The target is a Redoxin domain-containing protein from Dikarya.

Target sequence: MAQHSFPVPTNIPAPVDDGGAKHLKGNDIPAVQLPSTSGEKVDLSTLPGLNIIFLYPRTAAPGETVPDEWNSIPGARGCTPQACSFRDASDDILSNGVEKIFGVSTQGTAYQQELRERTRLPYHMLSDEKLDLVKAMRLPTMEWEVKTLIKRMALAVQDGKVVHVWYPVFPPDRNAGDVLQWLKTR

Starting minibinder sequence: MITLKEYLRRRREKYLAKVKDPKQRERIRRDFEEWLDAYFANGGDEDNFDLDEADEIFDEIVLHAAFP

Here is the predicted structure of the unmutated complex.
């Protein structure tokens, strides 16, 4: 599995940088409690050391109907390949001085647990279902079926401060590799 | 003897037999082909595989196609 590359198809529509993340680098992460798939709540502002946070719009669950329109929205498609790329790179990322990796979306913890189990993610997911982190950080979002979704991005957070931002993320499966490259060249 | 691509397509049809909504079967089949093409265009090997490896590849491609 880790020996195989699963690049996204070339026809996935690329997001346009709307500038929605330009204010993040250099700022402290606000004190917000997020439910975790570990069963605990996590406050990113209190985490020691360097932590990698990737953020994504949403994944489907088994049996859920995914409308064709999802595939045509720039930046929406590709949450599973993004999460799997961090799974496959997780040992390398952690061995380069990273304390923890987290995935973040506005889906509830039950959705994130199912994703974690189905894809065998070795890291935990945090739920911003209440939009507390979105609002406090003014994260870039999109609207889908009356839900607010976080646009795909990643953050490097050192002792509660955002020290690097990947936004927009495209293609989604390259995000973890870009993080690893940054870790090796900083 | 079949190629890895043909094996993966046969596994796809077994997976799709359990998908009740015809529109979802069509979407997943279309998306699966896109992922399959991308896999082989970027270094996938048609000829050197065993069944455990093929099943691991299938599991990843179907995850990407069924849960975009």
């Amino acid at each position: 599995m880790a020996q195989h590359s699963f690049p996204v198809p070339t026809n996935i529509p690329a997001p346009v940088d709307d500038g929605g993340a330009k204010h993040l680098k250099g700022n402290d992460i606000p004190a917000v409690q997020l439910p975790s798939t570990s069963g605990e709540k996590v406050d990113l502002s209190t985490l020691p050391g360097l932590n990698i946070i990737f953020l994504y719009p949403r994944t489907a669950a088994p049996g859920e109907t995914v409308p064709d329109e999802w595939n045509s929205i720039p930046g929406a498609r590709g949450c599973t390949p993004q999460a799997c790329s961090f799974r496959d790179a997780s040992d390398d990322i952690l061995s380069n001085g990273v304390e923890k990796i987290f995935g973040v979306s506005t889906q509830g913890t039950a959705y994130q647990q199912e994703l974690r189990e189905r894809t065998r993610l070795p890291y935990h997911m945090l739920s911003d279902e209440k939009l507390d982190l979105v609002k406090a950080m003014r994260l870039p979002t999109m609207e889908w079926e009356v839900k607010t979704l976080i646009k795909r991005m990643a953050l490097a957070v050192q002792d509660g401060k955002v020290v690097h931002v990947w936004y927009p993320v495209f293609p989604p499966d390259r995000n973890a590799g870009d993080v690893l490259q940054w870790l090796k060249t900083r | 003897m079949i190629t890895l691509k043909e094996y993966l397509r046969r596994r796809r049809e077994k997976y799709l037999a359990k998908v009740k909504d015809p529109k979802q079967r069509e979407r997943i089949r279309r998306d699966f082909e896109e992922w399959l093409d991308a896999y082989f265009a970027n270094g996938g090997d048609e000829d050197n595989f065993d069944l455990d490896e093929a099943d691991e590849i299938f599991d990843e491609i179907v995850l990407h196609a069924a849960f975009p």

All structures, and the effect of every sequence change, are computational predictions rather than measurements.

The first design, I57M, is a far poorer predicted binder than the starting sequence, which remains the current lead. Ile57, in the binder's third helix, rests against target His4 and Phe6. With methionine there, the binder cannot be placed reliably on the target. A branched, fairly rigid side chain may suit these rings better than a long, flexible one.

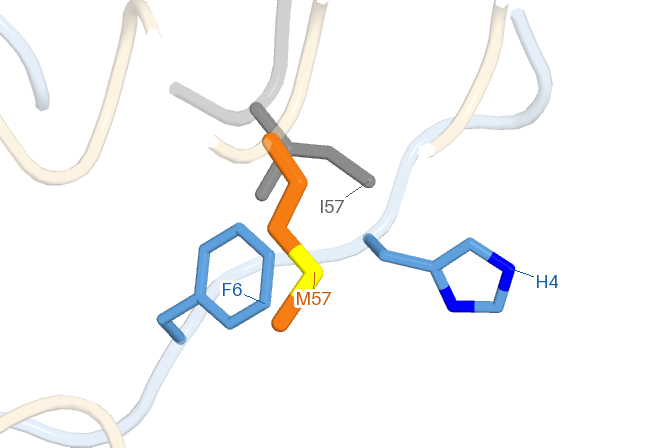
I57M beside target His4 and Phe6, with the old side chain in gray, the new one in orange and target residues in blue. The close-ups each come from a single predicted structure, whose polar contacts are dashed; a bond that most other predictions lack is treated as absent in the text.

W35Y, in the second helix, gives a poorer predicted binder. Binder Trp35 covers a nonpolar patch formed by target Phe6, Pro7, Val8, Pro9 and Pro81, of which the smaller tyrosine reaches only Phe6 and Pro9. The helix also loses polar links to target Asp68, Asn71 and Asn11. In this design, those losses appear to outweigh a new contact between binder Pro68 and target Arg77.

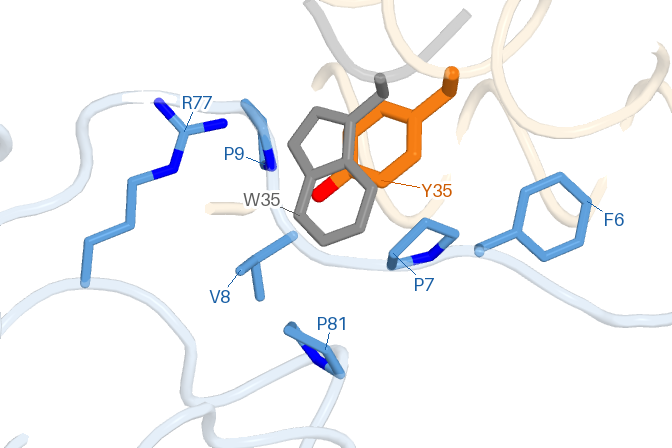
W35Y with target Phe6, Pro7, Val8, Pro9, Arg77 and Pro81.

The I57T design is also a poorer predicted binder than the current lead. Threonine keeps isoleucine's branching and its contact with target Phe6, but no longer reaches His4. Being shorter and more polar, it probably offers these rings too little hydrocarbon surface.

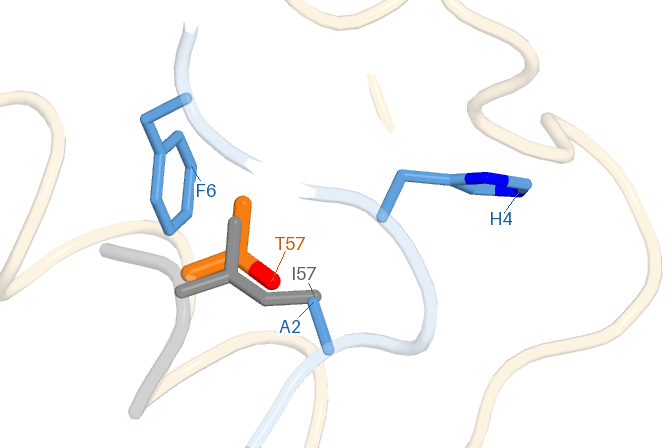
I57T near target Ala2, His4 and Phe6.

With E34Q, in the second helix, the design becomes a much poorer predicted binder. Binder Glu34 lies against target Pro9, hydrogen-bonds to Asn11 and forms a salt bridge with Arg77. Glutamine has nearly the same shape but is neutral, and no dependable complex emerges, suggesting that the negative charge matters.

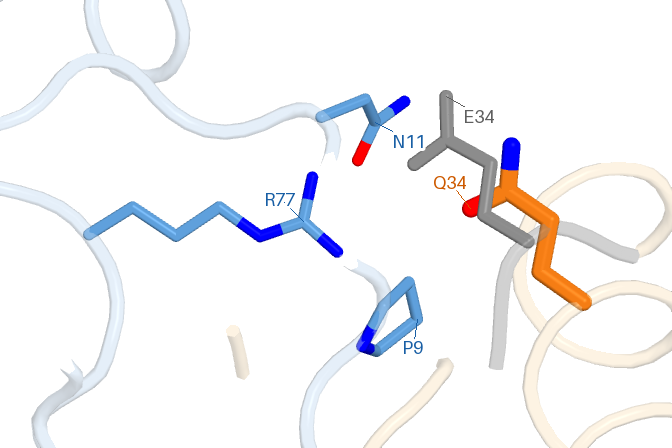
E34Q with target Pro9, Asn11 and Arg77.

D31Q, one turn earlier, yields a poorer predicted binder. Glutamine preserves the aspartate's hydrogen bond to target Asn71 and also touches Arg77. Elsewhere, binder Pro68 exchanges target Trp70 for Arg77, and binder His64 leaves target Phe6. Either the extra length or the lost charge could be responsible.

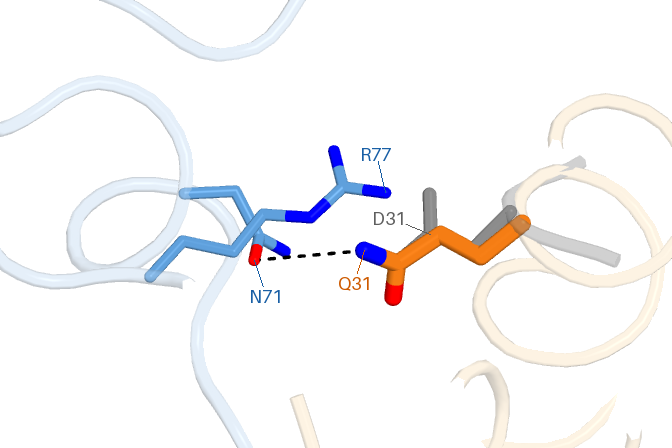
D31Q beside target Asn71 and Arg77.

R30I makes a far poorer predicted binder. Arg30, also in the binder's second helix, forms a salt bridge with Asp68 in a target helix. Isoleucine offers that acidic group no polar partner, which may explain the result, although the modelled complex is too uncertain to inspect for contacts.

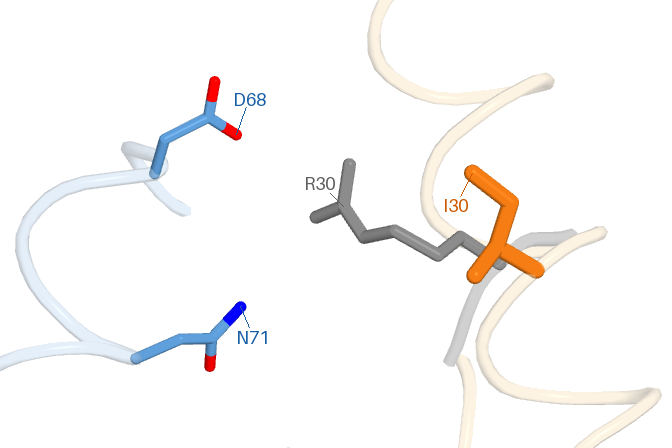
R30I near target Asp68 and Asn71.

E60R, in the third helix, leaves predicted binding about the same, and the current lead is kept. Both side chains lie against target Phe6, while the salt bridge switches from target Arg87 to Asp173. Binder His64 gains hydrogen bonds to target Arg77 and Asp173, and binder Leu63 meets target Cys84, but the second helix loses contacts with target Val66 and Asn71. The gains and losses seem to cancel.

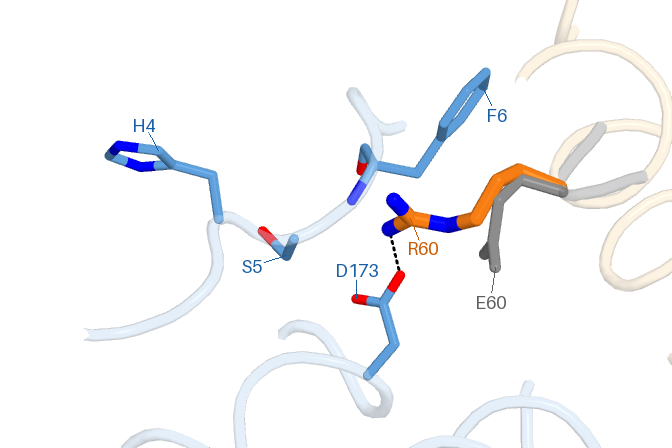
E60R with target His4, Ser5, Phe6 and Asp173, the old binder overlaid on the new pose.

A poorer predicted binder results from A38I. In the binder's second helix, Ala38 only grazes target Pro7, Val8 and Pro9, whereas isoleucine presses against Phe6, Pro7 and Pro9. However, the hydrogen bonds to target Asn71 and Asn11 disappear, and binder Trp35 loses target Pro81. The added bulk may prevent the helix from seating closely.

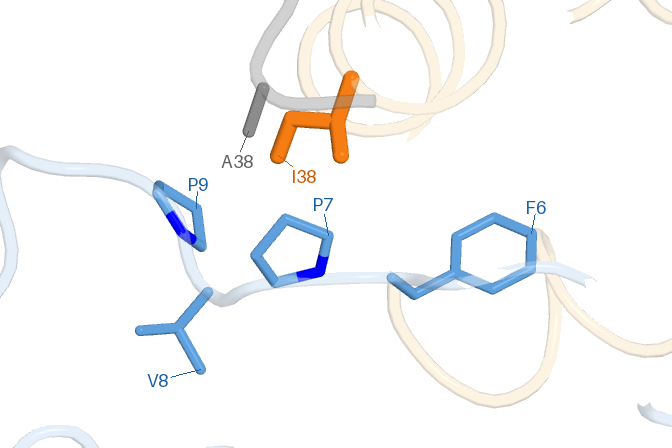
A38I beside target Phe6, Pro7, Val8 and Pro9.

The E34F design is a far poorer predicted binder. Phenylalanine contacts target Val8 and Pro9 but cannot reproduce glutamate's polar bonds with Asn11 and Arg77. Neighbouring binder residues also lose target Asp68, Asn71 and Pro81, although binder Pro68 picks up target Arg77. Nonpolar contact appears to be no substitute for the acid.

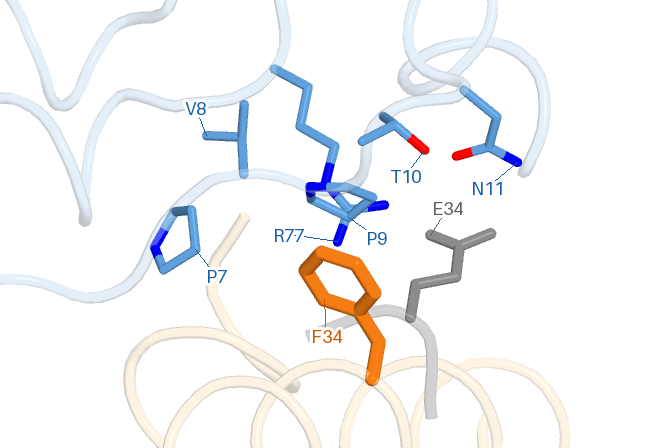
E34F with target Pro7 through Asn11, and Arg77.

E34D gives a comparable predicted binder and is not carried forward. The shorter aspartate keeps the contact with target Pro9 and the hydrogen bond to Asn11, but loses the Arg77 salt bridge, and binder His64 comes off target Phe6. Taken with E34Q and E34F, this suggests that an acidic side chain matters more than that particular ion pair.

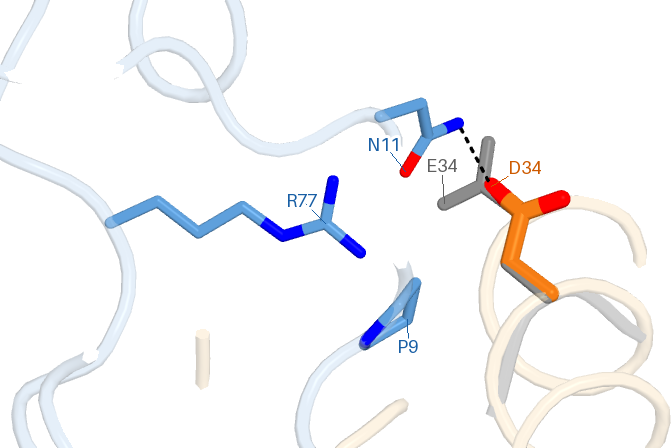
E34D near target Pro9, Asn11 and Arg77.

I61L, in the third helix, produces a better predicted binder and becomes the current lead. Leucine sits against target Phe6, as isoleucine did, and binder His64 loses its contact with that ring. The contacts do not explain the gain, though moving the branch farther from the backbone may improve the fit.

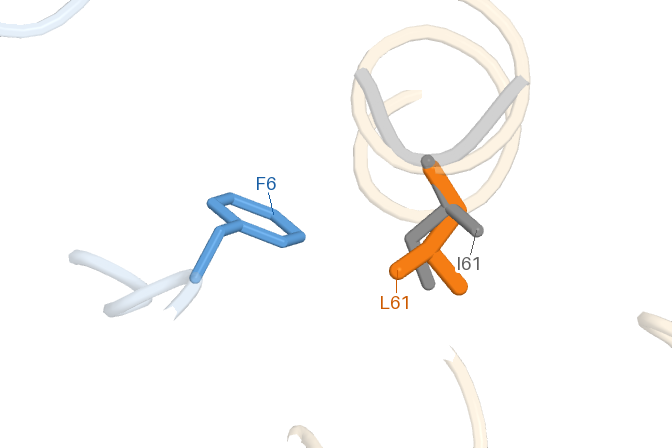
I61L beside target Phe6.

Adding R30K to the Leu61 design makes it neither a better nor a poorer predicted binder, so arginine stays. Lysine gives up the salt bridge to target Asp68 and finds no lasting partner, while binder Asp31 gains a salt bridge with target Arg77. Given R30I, a long, positively charged side chain may be enough here, even without a fixed ion pair.

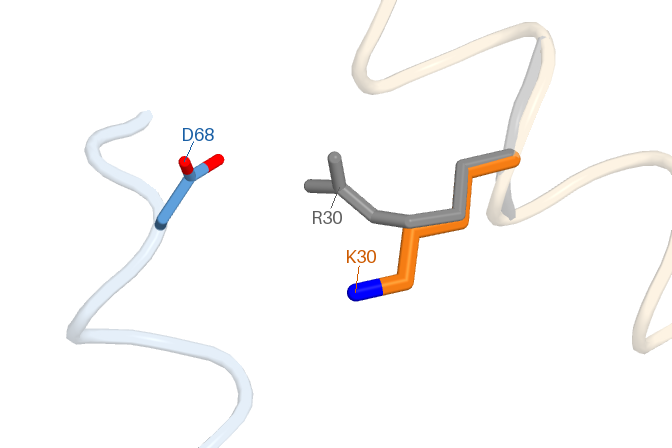
R30K with target Asp68.

D59E likewise leaves predicted binding essentially unchanged and is not retained. Neither acid at this third-helix position makes persistent contact with the target, so the extra methylene group presumably has little to affect.

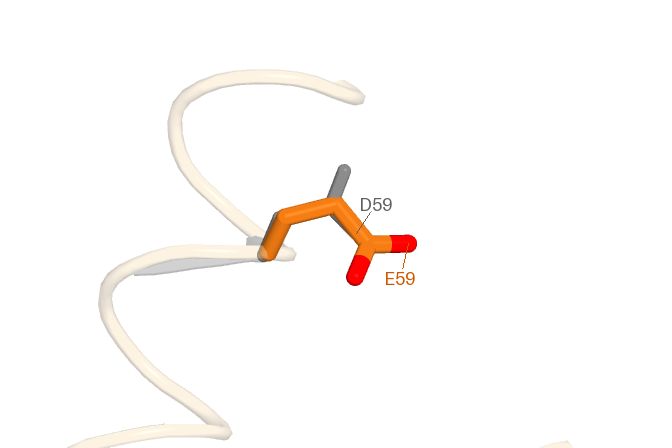
D59E, with no target residue close enough to be drawn.

L61Y turns the current lead into a far poorer predicted binder. Leucine nestles against target Phe6, but with tyrosine no reliable binding arrangement is found. A site that accommodates isoleucine and leucine may lack room for an aromatic ring or a partner for its hydroxyl.

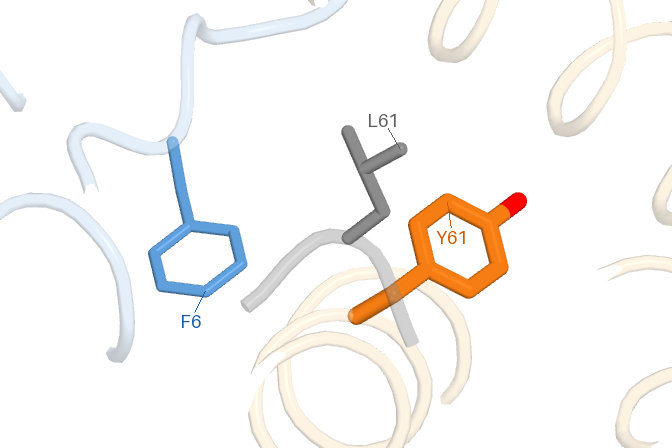
L61Y near target Phe6.

The charge reversal E34R also gives a much poorer predicted binder. Glutamate's contacts with target Pro9, Asn11 and Arg77 give way to an ill-defined complex. Repulsion from target Arg77 is a plausible cause, and fits the pattern that only acidic residues have been tolerated here.

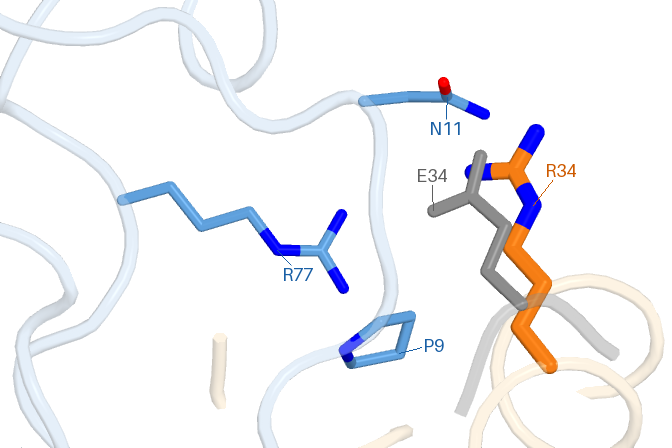
E34R beside target Pro9, Asn11 and Arg77.

W35Y, now made alongside Leu61, yields a better predicted binder and becomes the current lead. Tyrosine gives up tryptophan's contacts with target Phe6 and Pro7 but holds Val8, Pro9 and Pro81. Binder Asp31 gains a salt bridge to target Arg77, and binder His64 trades target Cys84 for Phe6. The polar links lost in the earlier W35Y design survive this time. Those two designs differ only at binder position 61, so leucine may allow tyrosine to settle without disturbing the rest of the second helix.

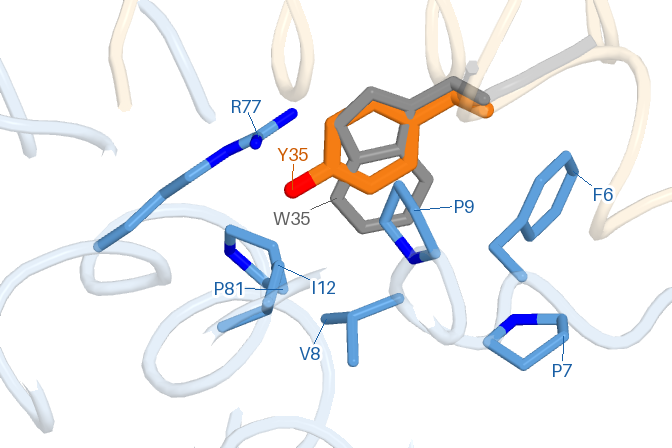
W35Y with target Phe6 through Pro9, Ile12, Arg77 and Pro81.

The best design overall combines I61L and W35Y. It is a far better predicted binder than the start, and its interface is modelled with confidence.

Final sequence: MITLKEYLRRRREKYLAKVKDPKQRERIRRDFEEYLDAYFANGGDEDNFDLDEADEIFDELVLHAAFP

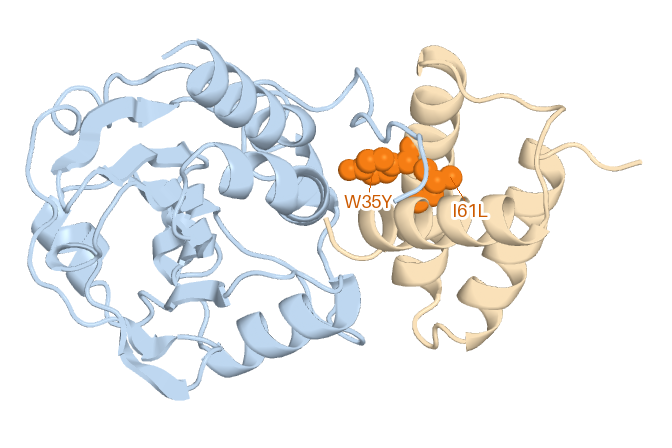
The final complex, with the target in pale blue, the binder in pale orange and the side chains that differ from the start as orange spheres.

The predictions favor close nonpolar packing around the target's N-terminal loop, especially Phe6. Among the residues tried, binder position 57 prefers isoleucine to methionine or threonine, and position 61 prefers leucine, with tyrosine strongly disfavored. Position 38 does better as a small alanine than as isoleucine. At position 35, tyrosine surpasses tryptophan with Leu61 but falls short with Ile61, so these positions are best chosen together.

The predictions also favor charged residues along the binder's second helix: arginine or lysine at position 30 near target Asp68, aspartate at 31 facing target Asn71 and Arg77, and either acid at 34 beside target Asn11. Neutral replacements at these positions, and a positive charge at 34, are best avoided. Binder position 60 tolerates either glutamate or arginine, and position 59 either acid. Binder Tyr39 against target His4 and Phe6, and binder Leu63, His64, Phe67 and Pro68 against the target's helices and neighbouring loop, supply much of the remaining modelled interface, but their preferences are untested.